The target is a DUF1795 domain-containing protein from the Bacteroidota/Chlorobiota group.

Target sequence: MKNTITVLLLFLSISAIYGQVKKEIENGIFITFPNEPKYQVTTQATTYVASSENCLFISIVQHNVIPNYPQFLKDKKNWGDEQLKKVEDSFLDNAVKGKLDYTGNQGEVSDIKVGDFRGRKIEYSAVNPVTGKRGKRYSVILLVRDRMISCDAILNNELPISAKEKESFLNSITTRP

Starting minibinder sequence: MEEFFTEEEILEELEEYKKILKDIFEELIEEGFSEEMIVDVLDVLIENFEKPFRKIFRKYAKILIKELRRRRRR

Co-folded model of the target and the binder:
Amino acid sequence: MKNTITVLLLFLSISAIYGQVKKEIENGIFITFPNEPKYQVTTQATTYVASSENCLFISIVQHNVIPNYPQFLKDKKNWGDEQLKKVEDSFLDNAVKGKLDYTGNQGEVSDIKVGDFRGRKIEYSAVNPVTGKRGKRYSVILLVRDRMISCDAILNNELPISAKEKESFLNSITTRP
Amino acid sequence: MEEFFTEEEILEELEEYKKILKDIFEELIEEGFSEEMIVDVLDVLIENFEKPFRKIFRKYAKILIKELRRRRRR
């Protein structure tokens, strides 16, 4: 009786401490949400959403962003490092432009890699189209094969724990070796 | 004629993206998200969608938000 209640409280406490959910959002790509995300799958994209009291977390995996991927792989065999980088930059820069479209290209953008996959880290400000309020958004995008992955965090408040949760989420992106 | 199949594919693609927006919108309503948070989520999703269609998706998002306002006032 007391042991049953204690086990339930420990289970709830462990779930709160270890309630984080590691998801394989793409083959060999993992990210950790604070709890079980809601998700939707279509032929165009798979989307994950989770929240805490402090942050909103979003992951989007867009399918087929490289048209005719089998032909792309054949062409890639003939490219040197500079040409490959230029092509990858083209896809990544287009995704960054989508984030920055309404900011007049104002944002902090840097190159990153997760495992062997190239990406961008983006910090930007956007205006909510309904309220007119300006807010900060944090994004990591990653080009994985013919997929574009975007992981986004939106802070609900300015508390230090919100910034910590944002960093924990965005830094949790890992690959299978 | 490549344009023939492109039009049909475009319409199907638009419906798939609208479904993503609609389904996420419904989930966030059930979870009790504020209007401001729901708008932010939809906007972030649209930022990742196809560039030529973002105006269409933003118009659709406004329709969803008007529906949210109706549901929560009534």

All structures and binding effects described here are computed predictions, and none comes from a measurement.

Introducing Y17D into the binder is predicted to leave its affinity for the target about the same. The tyrosine, on the binder's first helix, rests against Q44 in a target loop, and the shorter aspartate only grazes that residue. The ring apparently contributes little. The starting design remains the parent sequence, the one on which the next candidate is built.

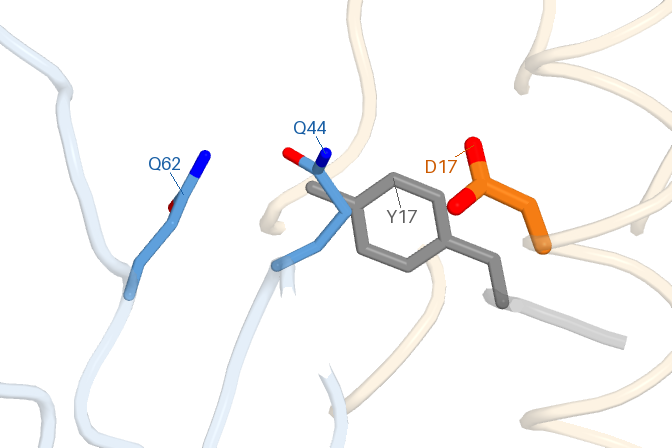
Y17D beside target Q44 and Q62, with the old side chain in gray, the new one in orange and target residues in blue. Throughout, dashed lines are the polar contacts of just the one model drawn; some don't hold up in repeat predictions, and the text doesn't count them.

Carrying Y17D+E47D+N48D, the binder forms a weaker modelled interaction with the target than the parent sequence does. On its second helix, E47 had made a salt bridge to target R137 and a hydrogen bond to Y124, but D47 reaches neither and lies against G98 and K99. D48 gives up the asparagine's hydrogen bonds to target Q62, K99 and S150, along with its contact with I60. Since Y17D alone was neutral, these two mutations are the likely cause, though their shares cannot be separated.

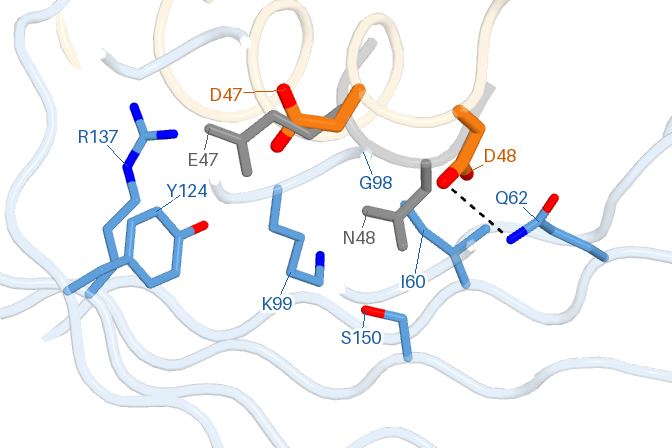
E47D+N48D with target I60, Q62, G98, K99, Y124, R137 and S150.

The predicted grip of the N48E variant on the target loosens. The glutamate still meets target I60, hydrogen bonds to Q62 and S150, and even forms a salt bridge with K99. However, it also brings a negative charge close to target D152. That repulsion, and the cost of stripping water from a carboxylate beside I60, probably outweigh the new bridge.

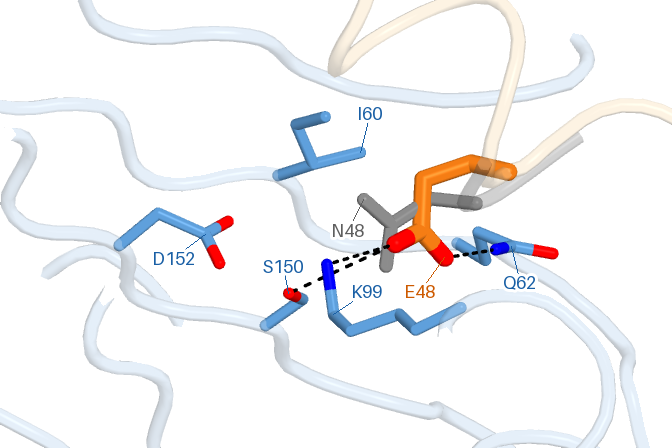
N48E with target I60, Q62, K99, S150 and D152.

The binder with N48L should bind the target far more avidly than the parent sequence, according to the prediction. Leucine cannot make the asparagine's hydrogen bonds to target K99 and S150, but it fits against I60 and S150 while the backbone hydrogen bond to Q62 persists. This patch of the target's strands seems to reward a well-fitting nonpolar side chain more than polar bonds, which must compete with water. N48L is carried forward in the new parent sequence.

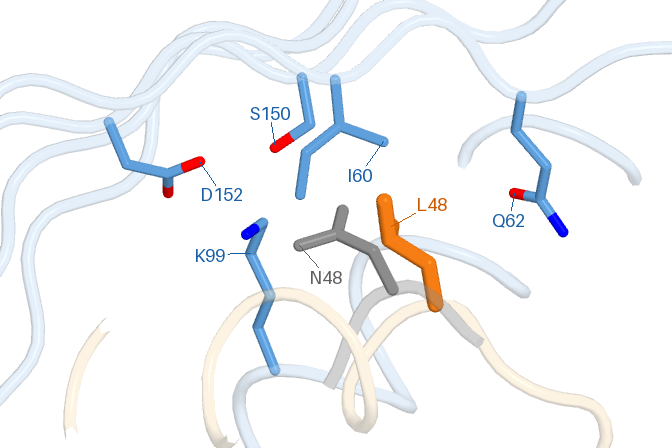
N48L with target I60, Q62, K99, S150 and D152.

Introducing E31Q lowers the binder's computed affinity. E31, near the end of the first helix, forms a salt bridge with target K38. Glutamine has much the same shape and still lies along the lysine, but offers only a neutral hydrogen bond. With no other contact changing, the charge pair appears to be useful in this parent sequence.

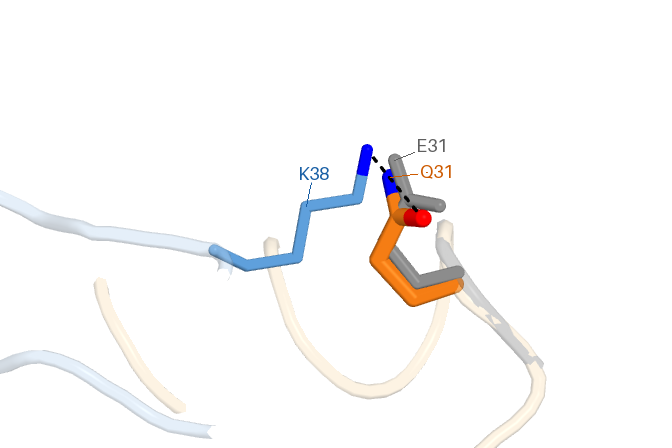
E31Q next to target K38.

With E47N, the binder's predicted interaction with the target is much weaker than that of the parent sequence. Here the glutamate bridges to both K99 and R137 of the target and hydrogen bonds to Y124, while the asparagine retains only a contact with G98. Moving the acid away from target D152 evidently does not compensate. Taken with the bonds that D47 failed to make, this suggests that the position needs both reach and negative charge.

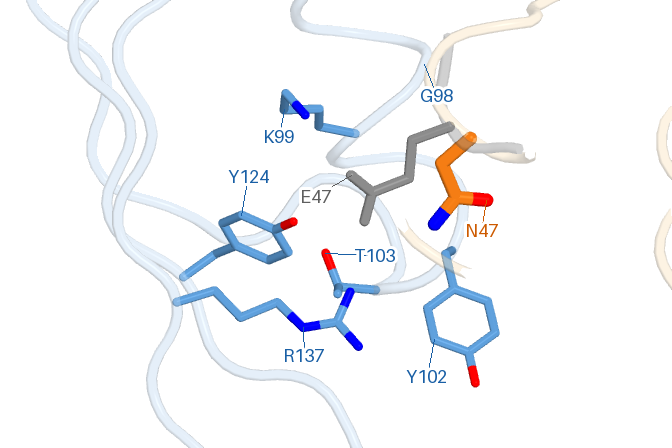
E47N with target G98, K99, Y102, T103, Y124 and R137.

The modelled grip of the L48I+R54E+R69K variant loosens sharply. Isoleucine still contacts target I60 and S150, and it touches Q62, but the backbone hydrogen bond to Q62 is gone. On the binder's third helix, positions 54 and 69 only skim the target before and after mutation. Binder I24 also loses its contacts with target Q40 and T47. Branching close to the backbone may fit poorly at 48, but the charge reversal at 54 could matter as well, and this candidate cannot distinguish them.

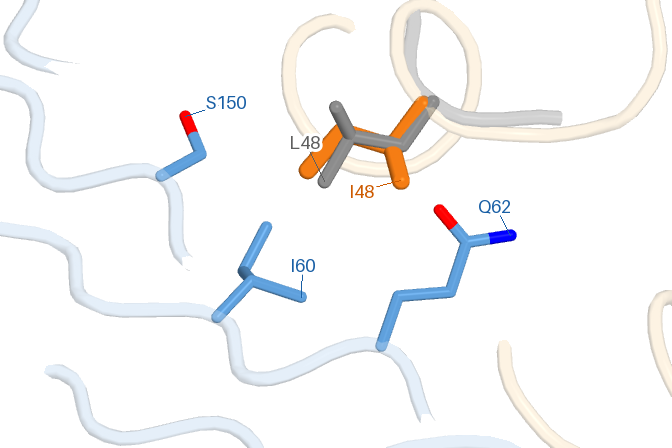
L48I with target I60, Q62 and S150.

The binder with L28Y is expected to bind much less avidly than the parent sequence. The leucine, on the first helix, sits against target V49. Tyrosine keeps that contact, reaches K38 and hydrogen bonds to T47, yet binder D23, M37 and V41 lose contacts with target Q40, S51 and L56, respectively. The larger ring probably disturbs the way both helices settle onto the target's strands.

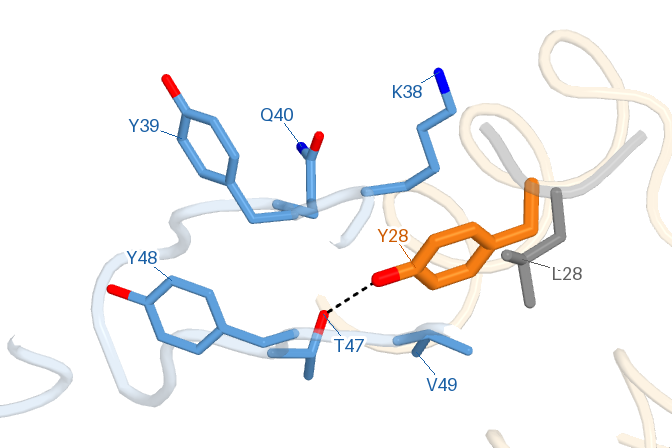
L28Y with target K38, Y39, Q40, T47, Y48 and V49.

Introducing R54H greatly lowers the predicted affinity. The arginine only brushes N94, K97 and G98 on a target helix, whereas histidine makes fuller contact with G98 and Y102. Binder E47 loses its contact with G98, but the contacts do not really explain so large a drop.

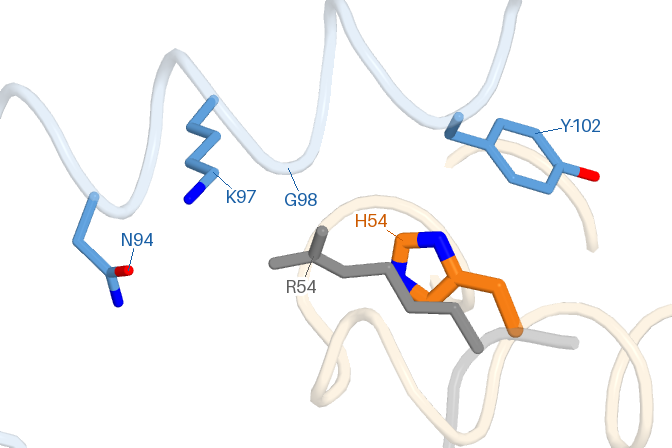
R54H with target N94, K97, G98 and Y102.

Carrying E16Q+E27D+F33L, the binder makes a far weaker computed interaction than the parent sequence. Q16 preserves the glutamate's contacts with target T43 and Q44, and D27 keeps the hydrogen bond to Q40 while touching K38. The clearest change is in the binder's loop after the first helix, where F33 lay against target V49 and L33 merely grazes S51. Binder M37 also loses touch with S51. Poorer nonpolar packing is a plausible cause, although no mutation is isolated.

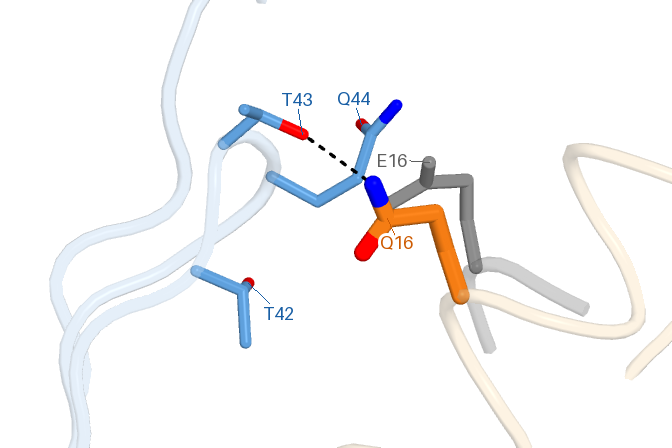
E16Q with target T42, T43 and Q44.

The predicted grip of the E31F+F33W+D43L variant loosens markedly. F31 still lies against target K38 but cannot form the salt bridge, and L43, on the second helix, trades a bridge to R137 for contacts with Y102 and P129. W33 spreads across target V49, A50 and L56, while binder L28 and M37 lose their own contacts in that area. Lost charge pairs and crowding by the tryptophan could both contribute.

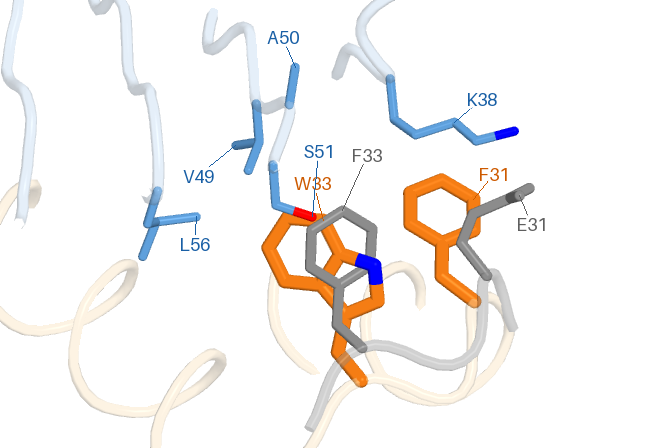
E31F+F33W with target K38, V49, A50, S51 and L56.

The binder with E13Q+V41F+K51R is predicted to bind far less avidly than the parent sequence. No reliable bound arrangement emerges, so the new contacts are unknown. In the parent sequence, E13 hardly reaches target Q44 and K51 sits near the like-charged K97, but V41 nestles among target V49, L56 and I58. A phenyl ring in that valine-sized space is the natural suspect, though it is not tested alone.

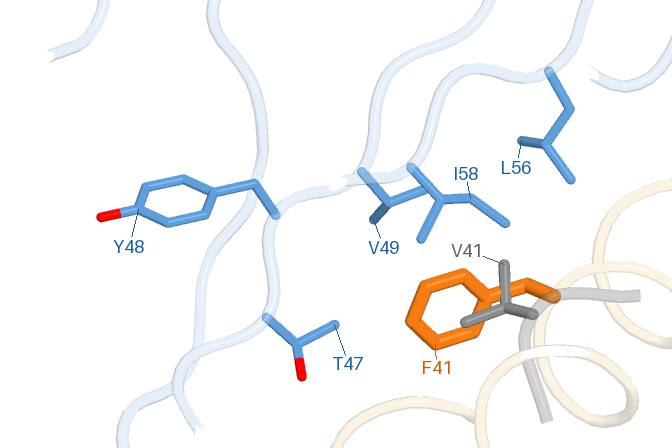
V41F with target T47, Y48, V49, L56 and I58.

Introducing I20W lowers the modelled affinity. The isoleucine, on the first helix, touches target T42, while tryptophan extends to Q44, A45 and I60 as well and hydrogen bonds to T47. Further along the interface, binder M37 loses target L56 and binder E47 loses G98. As with L28Y, a bulky ring may be gaining local contacts at the expense of the overall fit.

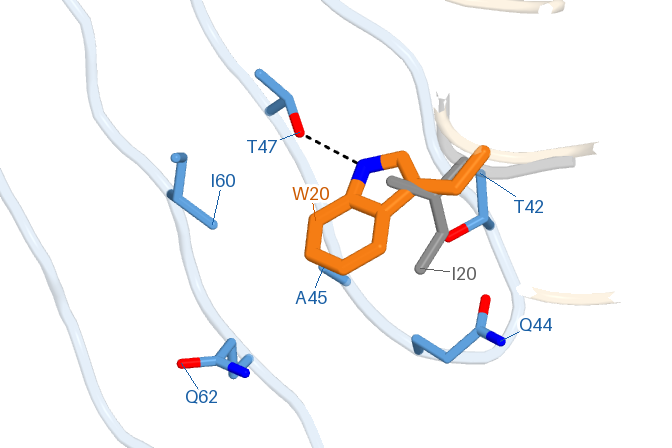
I20W with target T42, Q44, A45, T47, I60 and Q62.

Carrying E27K, the binder forms a stronger predicted interaction than the parent sequence. The glutamate on the first helix had hydrogen bonded to target Q40, and the lysine makes only glancing contact with Y39 and Q40. The contacts therefore do not explain the gain, though they suggest that the hydrogen bond is dispensable. E27K joins N48L in the parent sequence.

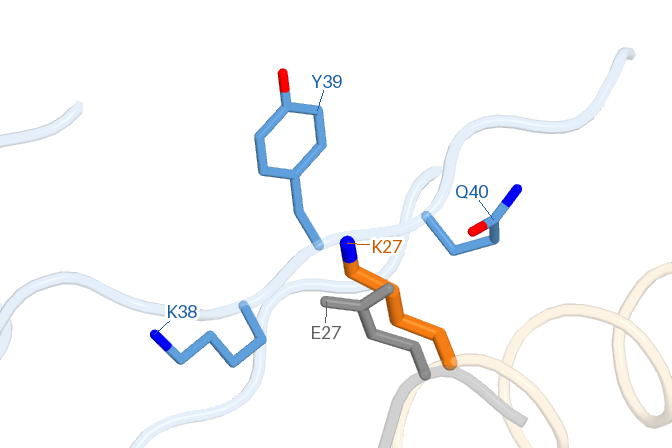
E27K with target K38, Y39 and Q40.

The computed grip of the I24V+K27L+A61R variant tightens. L27 lies across target K38, Y39 and Q40, where the lysine had made little contact, and V24 keeps T47 while adding Q40. On the third helix, R61 reaches target P129, where alanine had no steady contact. Binder V41 regains target L56, although D43 loses its salt bridge to R137. Closer packing may explain the gain, but the credit belongs to the set, and all three mutations enter the parent sequence.

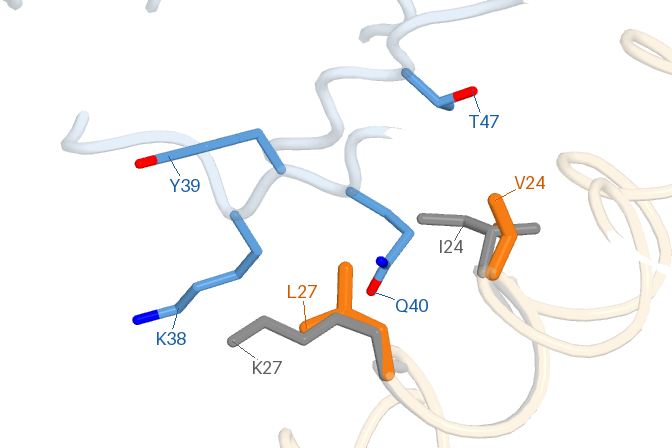
I24V+K27L with target K38, Y39, Q40 and T47.

The binder with M37D is expected to bind about as avidly as the parent sequence. The methionine, early in the second helix, touches target S51 and L56, and the aspartate keeps only L56. Binder V44 also loses contact with target D152. Tolerance of so different a side chain suggests that position 37 is partly exposed to solvent. With no gain, the methionine stays.

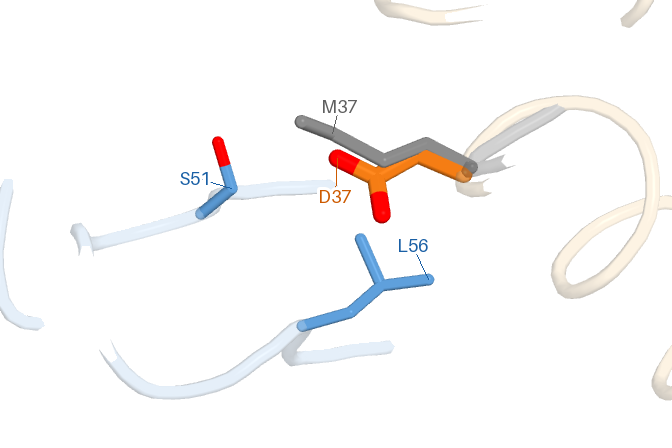
M37D with target S51 and L56.

Introducing D23Q+E31N+E36D leaves the predicted affinity essentially unchanged, and the parent sequence is retained. Q23 contacts target Q40 and T42 just as the aspartate did. D36 keeps the backbone hydrogen bond to target N128 and the contact with T131, and adds V130. N31 loses the salt bridge to K38, a loss that seemed costly in E31Q. Either the accompanying mutations offset it or the bridge matters less in this parent sequence.

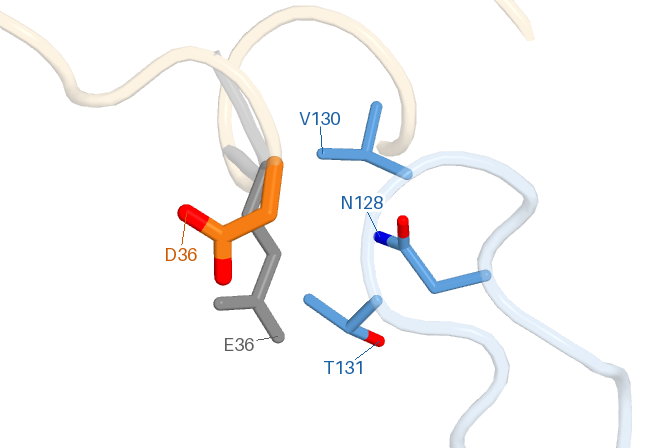
E36D with target N128, V130 and T131.

With R54K, the binder's modelled interaction is weaker than that of the parent sequence. The arginine now rests against target G98, and lysine instead hydrogen bonds to that residue's backbone. Binder E47 loses its contact with G98, as it did with R54H, and E16 loses target Q44. Positive charge alone seems insufficient, and arginine's length or flat guanidinium group may help seat this part of the binder.

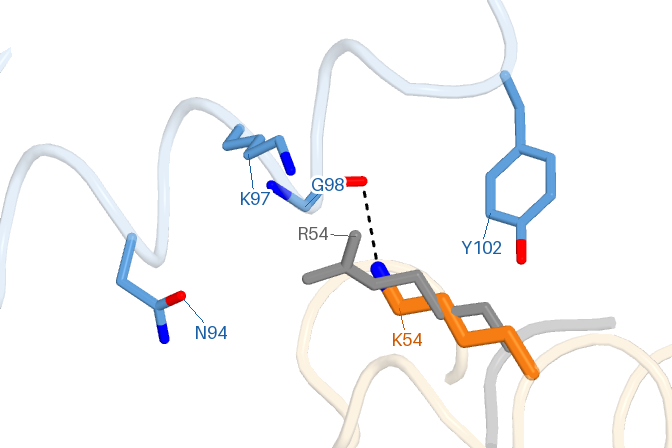
R54K with target N94, K97, G98 and Y102.

The best design overall differs from the start by I24V+E27L+N48L+A61R. It is predicted to bind far better than the starting binder, and its interface is modelled with confidence.

Final sequence: MEEFFTEEEILEELEEYKKILKDVFELLIEEGFSEEMIVDVLDVLIELFEKPFRKIFRKYRKILIKELRRRRRR

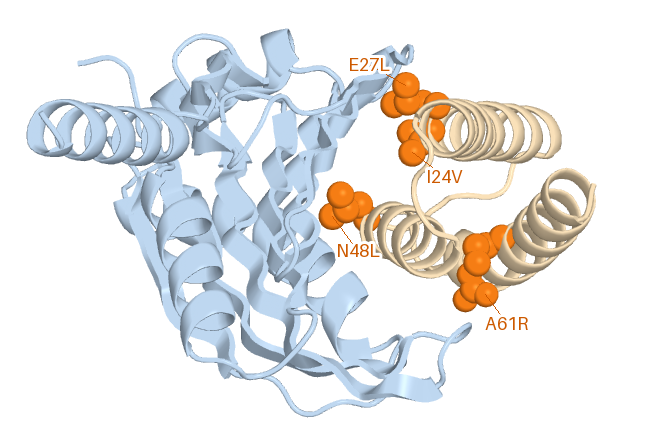
The final complex, with the target in pale blue, the binder in pale orange and the side chains that differ from the start as orange spheres.

The predictions favor a binder that covers the target's strands with nonpolar side chains of moderate size. Leucine at binder position 48, against target I60 and S150, gives the clearest gain, and an acid there is disfavored. Binder L28, F33, V41, V44 and L45 continue this surface over target V49, L56, I58 and I60, while V24 and L27, favored as a set with R61, cover the strand around Q40. Larger aromatics are best avoided at 20 and 28, and probably at 41, even where they would add contacts.

Beside this surface, the predictions favor acids that reach the target's basic residues. Binder position 47 needs glutamate to engage K99, Y124 and R137. D40 also pairs with R137 in the final model, though it was never varied, and glutamate at 31, facing K38, is a softer preference. Arginine is preferred at 54, beside target G98, over histidine or lysine. Positions 17 and 37 tolerate aspartate and look like the freest places to vary the binder.